Biochemist: The target is the ribosome maturation factor RimP from Corynebacterium, and the binder is a 72-residue minibinder.

Target sequence: MAFPTVEVLTELVTPVVAQHNMDLEGIRINKAGKKSLVAVSVDSDFRPDLDQLELVSNQISEVFDAGEAAGELSFGAGYTLEVGTPGLDQPLASARRWRRNRHRLVALEVEGKKSVERIGALNDDETAVIVVKRRGKKLVVRSVQLAENTQAVVEIEFAKPAEDELALTALEFDQALDRGEENK

Starting binder: SEKFERIRRLAREQREEAEASGLKEFDYPLRVVGKVKTADGEEVEYAYASVNTPRGRELLAELREAIAEALQ

Predicted starting complex, target first:
Amino acid sequence: MAFPTVEVLTELVTPVVAQHNMDLEGIRINKAGKKSLVAVSVDSDFRPDLDQLELVSNQISEVFDAGEAAGELSFGAGYTLEVGTPGLDQPLASARRWRRNRHRLVALEVEGKKSVERIGALNDDETAVIVVKRRGKKLVVRSVQLAENTQAVVEIEFAKPAEDELALTALEFDQALDRGEENK
Amino acid sequence: SEKFERIRRLAREQREEAEASGLKEFDYPLRVVGKVKTADGEEVEYAYASVNTPRGRELLAELREAIAEALQ
């Protein structure tokens, strides 16, 4: 019996994560040597703390143990189960990921053009997001479509965010665009 | 074992670095709990909260190496 696939584990893990009022952001299986890492990524609007992650991890482990005892799963020589929040190095692959990273800097590439922008609000149908860039003394506000060919990864920020940038990223989508046009 | 003690020590140091840095909402929000299950039935648990400081990044790299070694 082969090591479980991501698809099989996703079906088993989804109801556990939902019971804890969290979103399943993904499952990865990394095979290194004789043992494998099963990395379960979860999140919520109220950022899970370590105690909440431990509860989810224990329930997932129980489901996996039950599957092995029933002969429905085989994890081979052993494995590590990790349950955690997404790292900043993960692409912003969904509207939810953009929403949860509001106010952060993002390294953005659209059609080969690279920029670093500050994340603002999503529009109501979650198809576009405000980004804010400093150009000299001015702040430039624009919208970016959340297309499949948009590459976005949070940019690590070592300095405290500028308050004038945060004032714009705190505005709702249409308000930010209106403010940007006033500054043109 | 020694490998598991190393993992637990590094995870503790990572949590201590997060607390000392005054972790903020814009800082690195990575939180992980892990459970290593060995073929001989041993289970080792760890938990960490990563921060975006030079020391925090070094500790995270060392912790990931220790976890990977335990998987050998």
């Amino acid at each position: 019996m082969a090591f479980p696939t991501v698809e099989v584990l996703t079906e088993l893990v989804t109801p556990v994560v939902a019971q804890h009022n969290m979103d399943l952001e993904g499952i990865r299986i990394n095979k290194a040597g004789k043992k494998s890492l099963v990395a379960v990524s979860v999140d919520s609007d109220f950022r899970p703390d370590l105690d909440q992650l431990e509860l989810v991890s224990n329930q997932i482990s129980e489901v996996f143990d039950a599957g092995e005892a029933a002969g429905e799963l085989s994890f081979g020589a052993g494995y590590t189960l990790e349950v955690g929040t997404p790292g900043l190095d993960q692409p912003l692959a969904s509207a939810r990921r953009w929403r949860r990273n509001r106010h952060r800097l993002v390294a953005l590439e659209v059609e080969g053009k690279k920029s670093v922008e500050r994340i603002g609000a999503l529009n109501d149908d979650e198809t576009a997001v405000i980004v804010v860039k400093r150009r000299g003394k001015k702040l430039v506000v624009r919208s970016v479509q959340l297309a499949e060919n948009t590459q976005a990864v949070v940019e690590i920020e070592f300095a405290k965010p500028a308050e004038d940038e945060l004032a714009l990223t705190a505005l709702e989508f249409d308000q930010a665009l209106d403010r940007g046009e006033e500054n043109k | 074992s020694e490998k598991f003690e190393r993992i637990r020590r590094l995870a503790r140091e990572q949590r201590e670095e997060a607390e000392a840095s005054g972790l903020k909402e814009f800082d690195y929000p990575l939180r992980v709990v892990g459970k290593v299950k060995t073929a001989d039935g041993e289970e080792v648990e760890y938990a960490y909260a990563s921060v975006n400081t030079p020391r925090g990044r070094e500790l995270l790299a060392e912790l990931r190496e220790a976890i990977a070694e335990a998987l050998q």

Where do they meet?

Structural biologist: The binder's first strand pairs with the target strand around Y79 to V83. Its side chains reach the target helix running from L50 to D65, while the preceding binder loop lies near target R104. All structures and binding outcomes here are computer predictions, with nothing measured.

Biochemist: Each candidate is compared with its parent, the best design so far. What does L30I do?

Structural biologist: The modelled interface improves, and this candidate becomes the parent. In the first strand, leucine rests against target G87, whereas isoleucine also reaches L88, which binder P29 stops touching. A beta-branched side chain generally suits a strand, which may help it settle against this target loop.

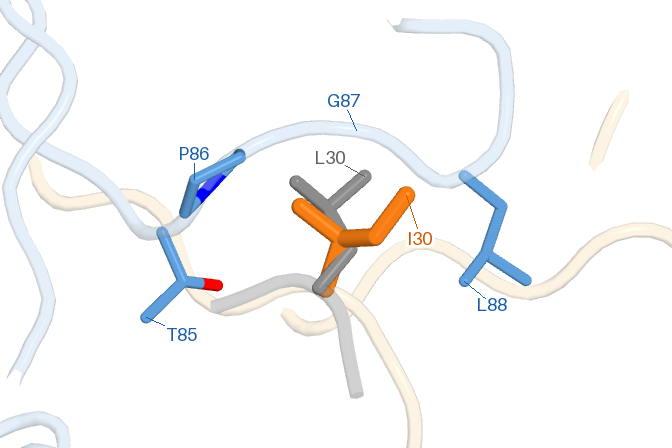
L30I near target G87 and L88, with the old side chain gray, the new one orange and target residues blue. In every panel, a dashed line is a polar contact in that particular model; only those that persist from model to model count as bonds in the text.

Biochemist: What about E25A with L71N?

Structural biologist: The modelled interface deteriorates sharply, so the parent stays. Loop position 25 loses its backbone hydrogen bond to target R47. In the second helix, position 71 trades packing against target G78 and Y79 for a hydrogen bond to T80. Binder K35 and K37 also lose hydrogen bonds to target S61. Either edit could be responsible.

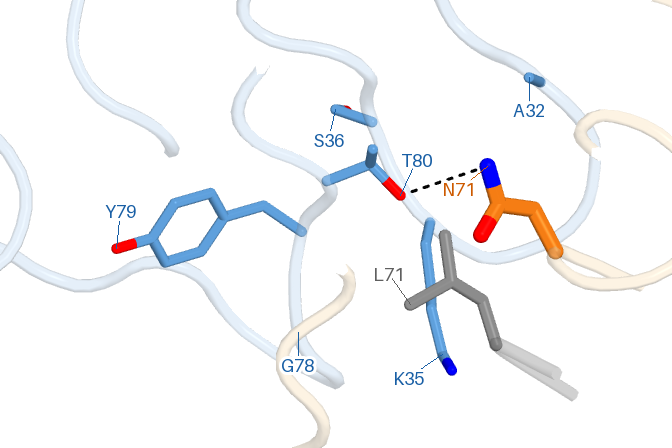
L71N beside target G78, Y79 and T80.

Biochemist: And Y28W, in the loop before the first strand?

Structural biologist: With that edit the modelled interface deteriorates. Tyrosine lies against target R47 and R104, but tryptophan keeps only R47, and neighbouring binder E25 and F26 lose contacts too. The larger ring may shift the loop.

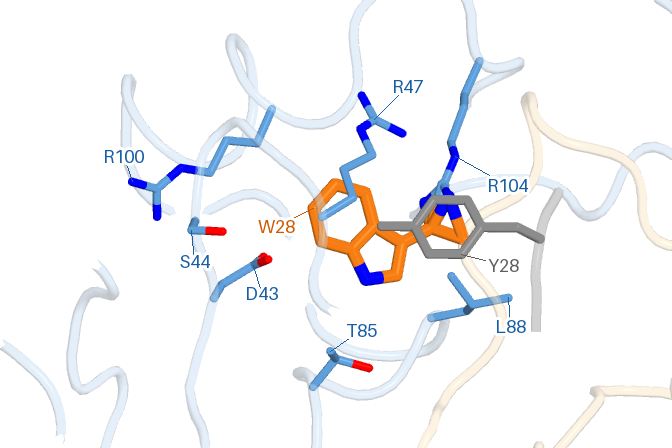
Y28W near target R47 and R104, with the old binder laid onto the new pose.

Biochemist: How do F26E and P29N fare together?

Structural biologist: They improve the modelled interface, and both carry forward. Early in the first strand, the parent's proline has no lasting target contact. Asparagine pairs its backbone with target L88 and hydrogen-bonds to D89, plausibly because it offers the backbone NH and polar side chain that proline lacks. Position 26 gives up packing against target H103 and P161 but keeps its backbone bond to R104. Neither edit can be credited alone.

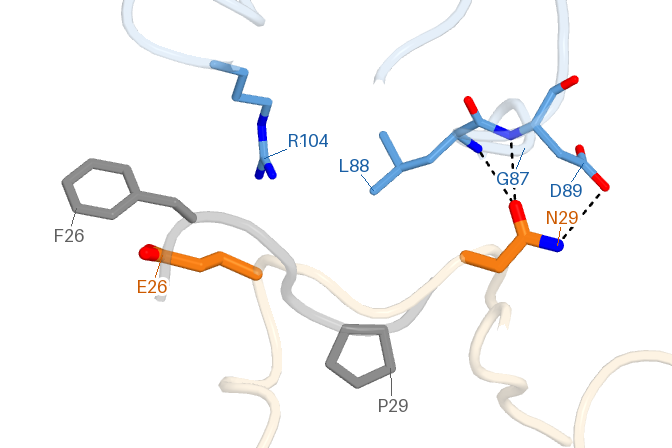
P29N and F26E near target L88, D89 and R104, with the old binder laid onto the new pose.

Biochemist: What happens with Y46M, in the second strand?

Structural biologist: A large deterioration of the modelled interface follows. Tyrosine lies against target E82 and hydrogen-bonds to it, while methionine hardly reaches it. Farther away, binder N29 loses bonds to the backbone of target L88 and D89. The rigid ring may help seat the binder's sheet.

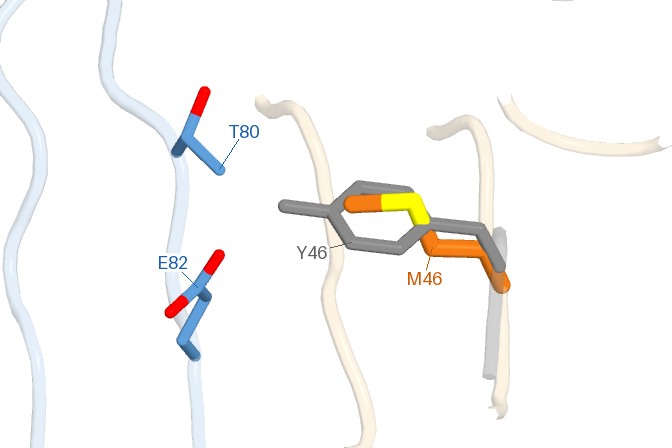
Y46M beside target T80 and E82.

Biochemist: And the loop edit D27Q?

Structural biologist: The modelled interface deteriorates. Aspartate forms a salt bridge with target R104, and neutral glutamine instead hydrogen-bonds to the backbone of target E157. That bond apparently does not make up for the lost charge pair.

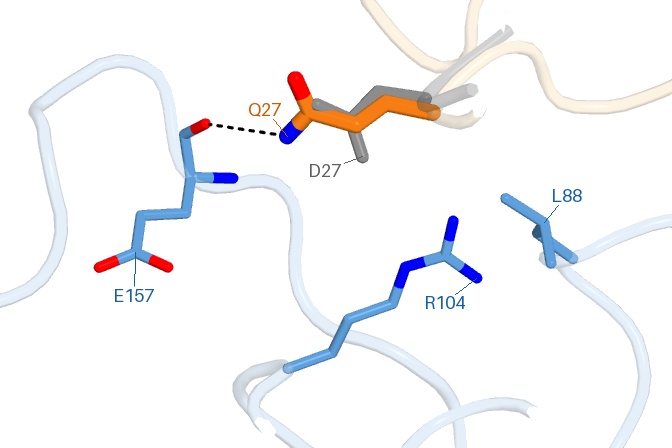
D27Q near target R104 and E157.

Biochemist: What does R31G do in the first strand?

Structural biologist: Here the modelled interface deteriorates greatly. Arginine leans on target D49 while its backbone bonds to T85. Glycine only grazes the site, and binder N29 loses its backbone pairing with target L88. Removing the side chain and freeing the backbone probably loosens this stretch.

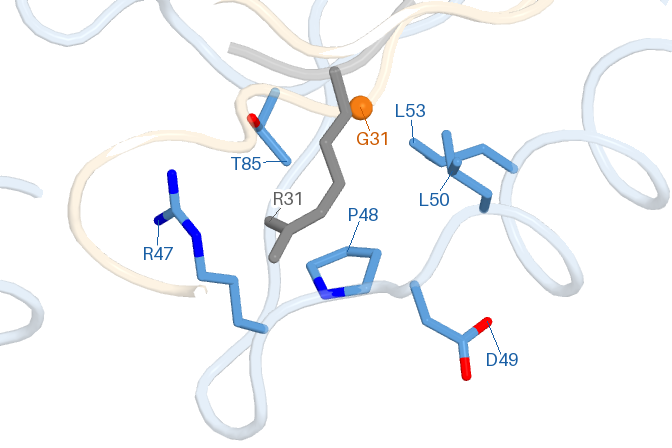
R31G near target R47, D49 and T85.

Biochemist: How about I67E, in the second helix?

Structural biologist: This candidate improves the modelled interface and takes over as parent. Isoleucine only brushes target E82, whereas glutamate settles against T80. Binder A39 gains backbone pairing with target A77, and binder Y48 replaces Y46 as hydrogen-bond partner to target E82. These gains may outweigh placing a negative charge near that acidic residue.

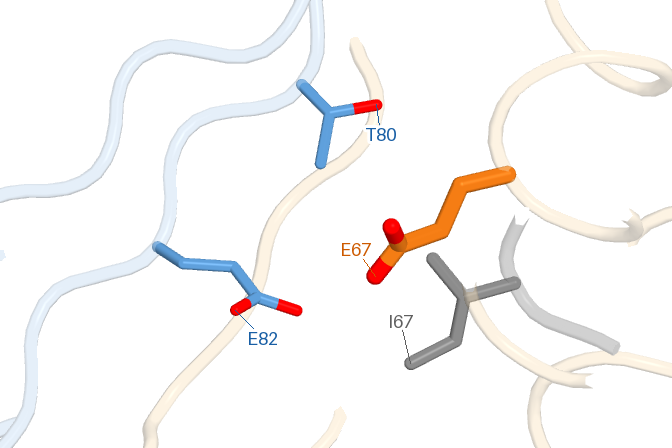
I67E beside target T80 and E82.

Biochemist: What comes of N29I with R31W?

Structural biologist: The modelled interface deteriorates severely. Isoleucine loses the asparagine's whole network with target L88 and D89. Tryptophan keeps backbone pairing with target T85 and touches L50, but lacks the hydrogen bond that this parent's arginine makes to the backbone of target P48. The region seems to prefer polar partners, though the two effects cannot be separated.

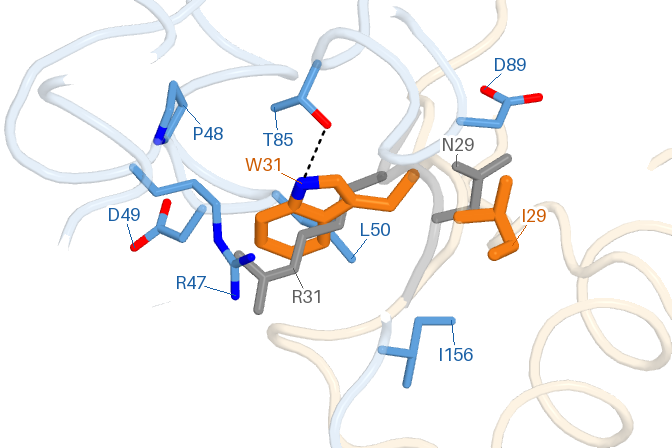
R31W and N29I near target P48, L50, T85 and D89.

Biochemist: And R64N, in the second helix?

Structural biologist: The modelled interface is essentially unchanged, and the parent is kept. Arginine contacts target L37 and forms a salt bridge with E82, and the shorter asparagine does neither. Those contacts look useful but seem to be dispensable.

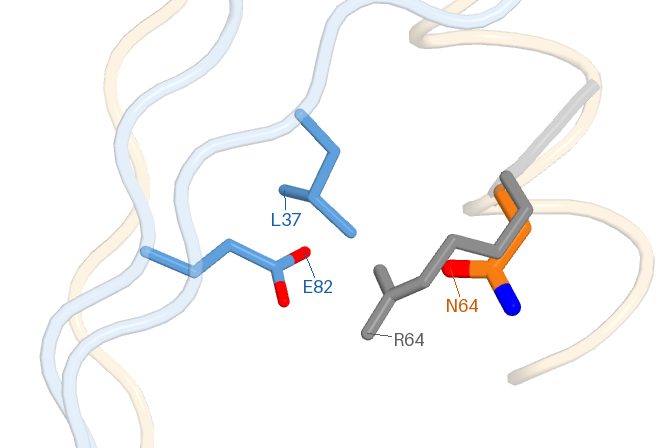
R64N near target L37 and E82.

Biochemist: What about K37W, toward the end of the first strand?

Structural biologist: It makes the modelled interface deteriorate markedly. Lysine forms a salt bridge with target D65, a hydrogen bond to S61 and backbone pairing with Y79. Tryptophan retains only the packing against Y79, and binder A39 lets go of target A77. A slender, positive side chain probably fits here better than a bulky ring.

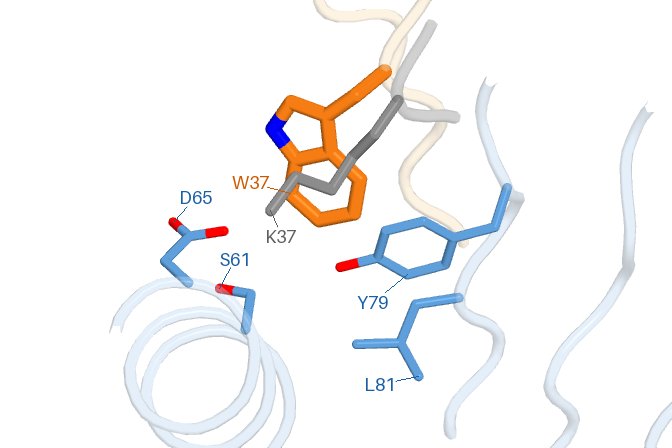
K37W near target S61, D65 and Y79.

Biochemist: How does the candidate with R31L and K37F do?

Structural biologist: Its modelled interface deteriorates steeply. Both positions keep their backbone pairing, but leucine loses the bond to target P48, and phenylalanine loses those to target S61 and D65. This suggests that strand pairing is not enough without the polar side chains, although each edit's share is unknown.

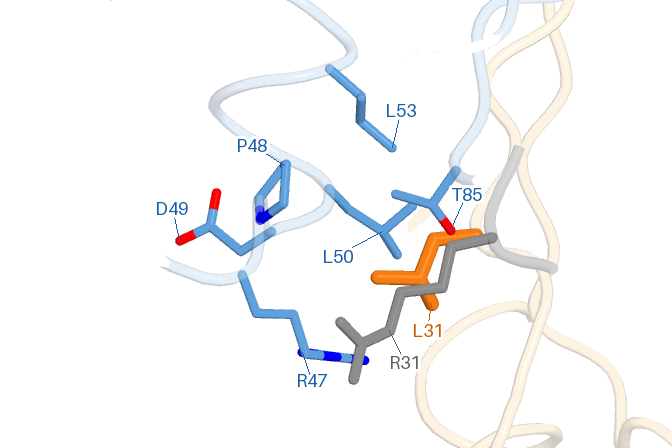
R31L near target R47, P48 and T85.

Biochemist: And R31G on the present parent, which carries E67?

Structural biologist: Again the modelled interface deteriorates greatly. This time glycine keeps backbone pairing with target T85, but the bond to target P48 goes, and binder N29 loses its hold on target D89. In both backgrounds, arginine appears to support the nearby asparagine's contacts.

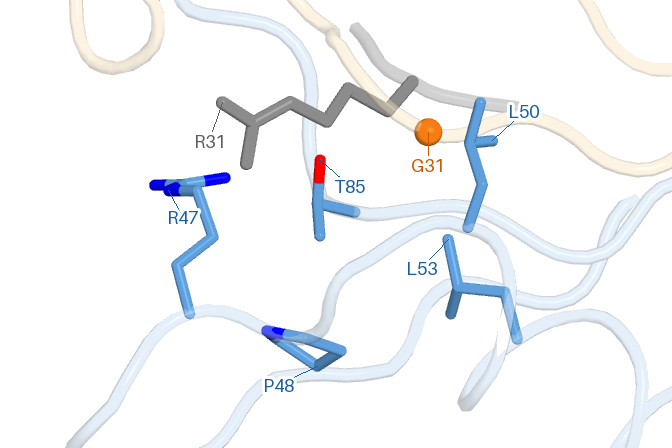
R31G near target P48, L50 and T85.

Biochemist: What does the loop edit E26L bring?

Structural biologist: It brings a large deterioration in the modelled interface. The glutamate's backbone bonds to target R47 and R104, while leucine makes no persistent contact. Binder D27 also loses its salt bridge to target R104. Since the glutamate's bonds run through its backbone, the side chain may act indirectly, through the loop's shape.

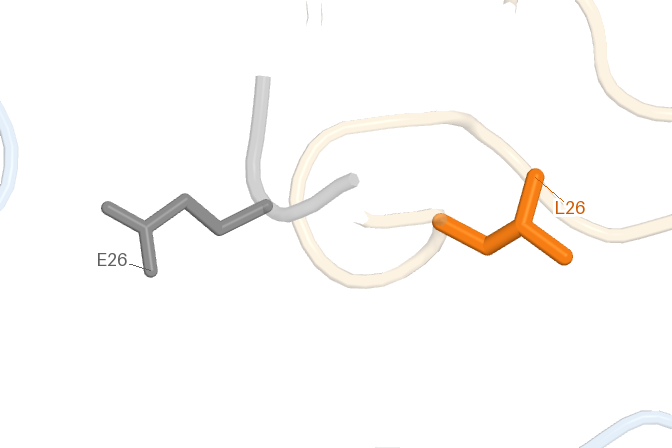
E26L, with the old binder laid onto the new pose and no target residue close enough to draw.

Biochemist: What about K35M, in the first strand?

Structural biologist: The modelled interface holds about level, so the parent remains. Methionine exchanges the lysine's hydrogen bond to target N58 for packing against S61. Backbone pairing with target L81 persists, and the positive charge seems unnecessary.

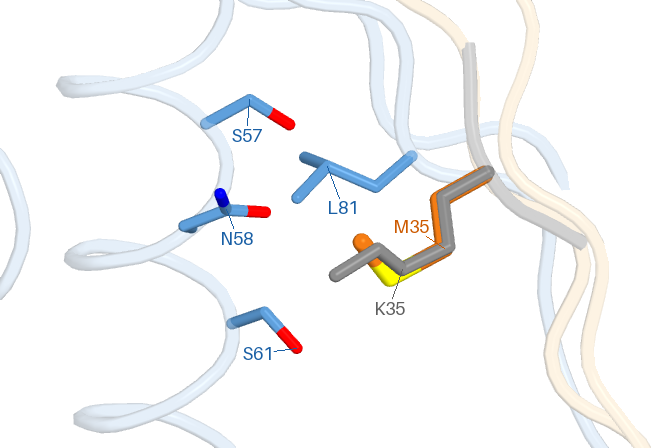
K35M near target N58, S61 and L81.

Biochemist: And D27E together with K37F?

Structural biologist: With this pair, the modelled interface deteriorates sharply. Glutamate keeps the aspartate's charge yet loses the salt bridge to target R104 and most of the contact with I156, so length may matter. Phenylalanine again holds target Y79 without bonding to S61 or D65. Either loss could drive the result.

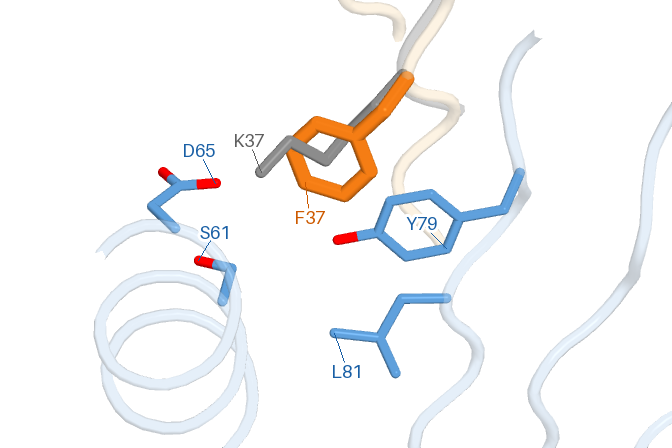
K37F near target S61, D65 and Y79.

Biochemist: How does K35T fare?

Structural biologist: There is little change in the modelled interface, and lysine stays. Threonine drops the hydrogen bond to target N58 but preserves pairing with L81. As with methionine, the backbone seems to do the work.

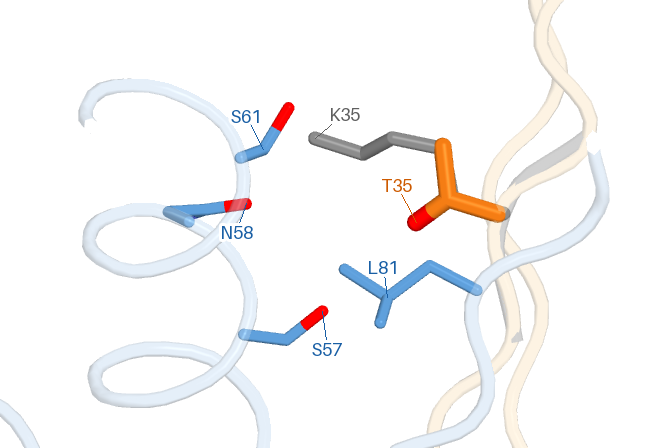
K35T near target N58 and L81.

Biochemist: And V36M, next along that strand?

Structural biologist: The modelled interface deteriorates. Both side chains rest on target T80, but with methionine, binder E67 loses its contact there and binder K37 loses its hydrogen bond to target S61. The longer side chain may disturb its neighbours where compact valine fits.

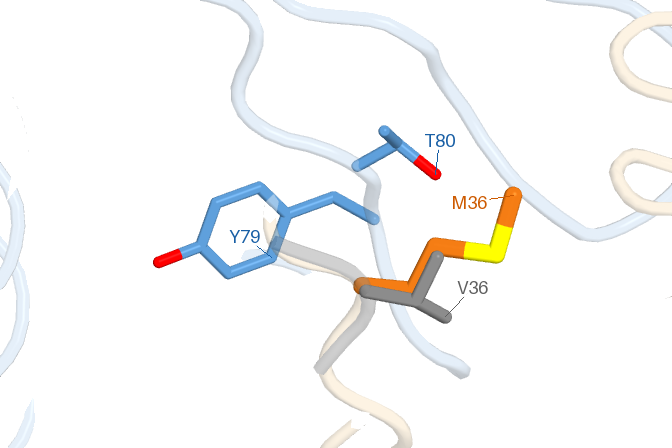
V36M beside target Y79 and T80.

Biochemist: Which design is best overall?

Structural biologist: The one carrying L30I, F26E, P29N and I67E. Its modelled interface improves greatly on the start and is predicted with confidence.

Final binder: SEKFERIRRLAREQREEAEASGLKEEDYNIRVVGKVKTADGEEVEYAYASVNTPRGRELLAELREAEAEALQ

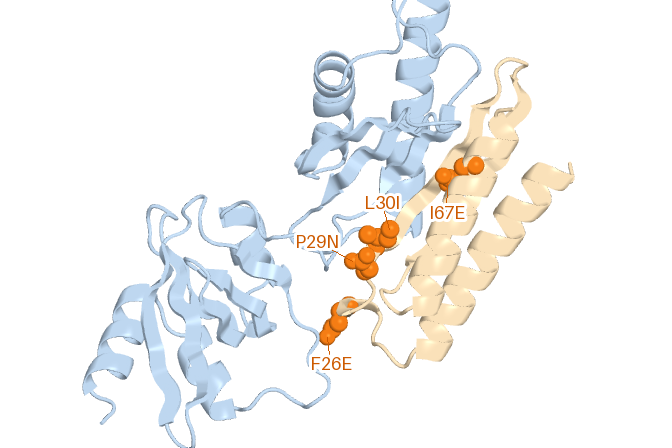
The whole final complex, with the target pale blue, the binder pale orange and side chains that differ from the start as orange spheres.

Biochemist: So what does this target want from a binder?

Structural biologist: The predictions favor a strand whose backbone, at binder positions 29, 31, 33, 35 and 37, pairs with target L88, T85, V83, L81 and Y79 respectively. They favor polar anchors at both ends: asparagine at 29 for target D89, arginine at 31 for the backbone of target P48, and lysine at 37 for target S61 and D65. The evidence for asparagine comes only from paired edits. Beta-branched isoleucine at 30 and valine at 36 suit the packing along the way.

Around that strand, they favor glutamate at 26, a short aspartate at 27 facing target R104, tyrosines at 28 and 46, and glutamate at 67 against target T80. Binder positions 35 and 64 tolerate the replacements tried. The predictions argue against glycine at 31, leucine at 26, extra bulk at 28 or 36, and exchanging the polar anchors for hydrophobic side chains, even when the backbone pairing survives.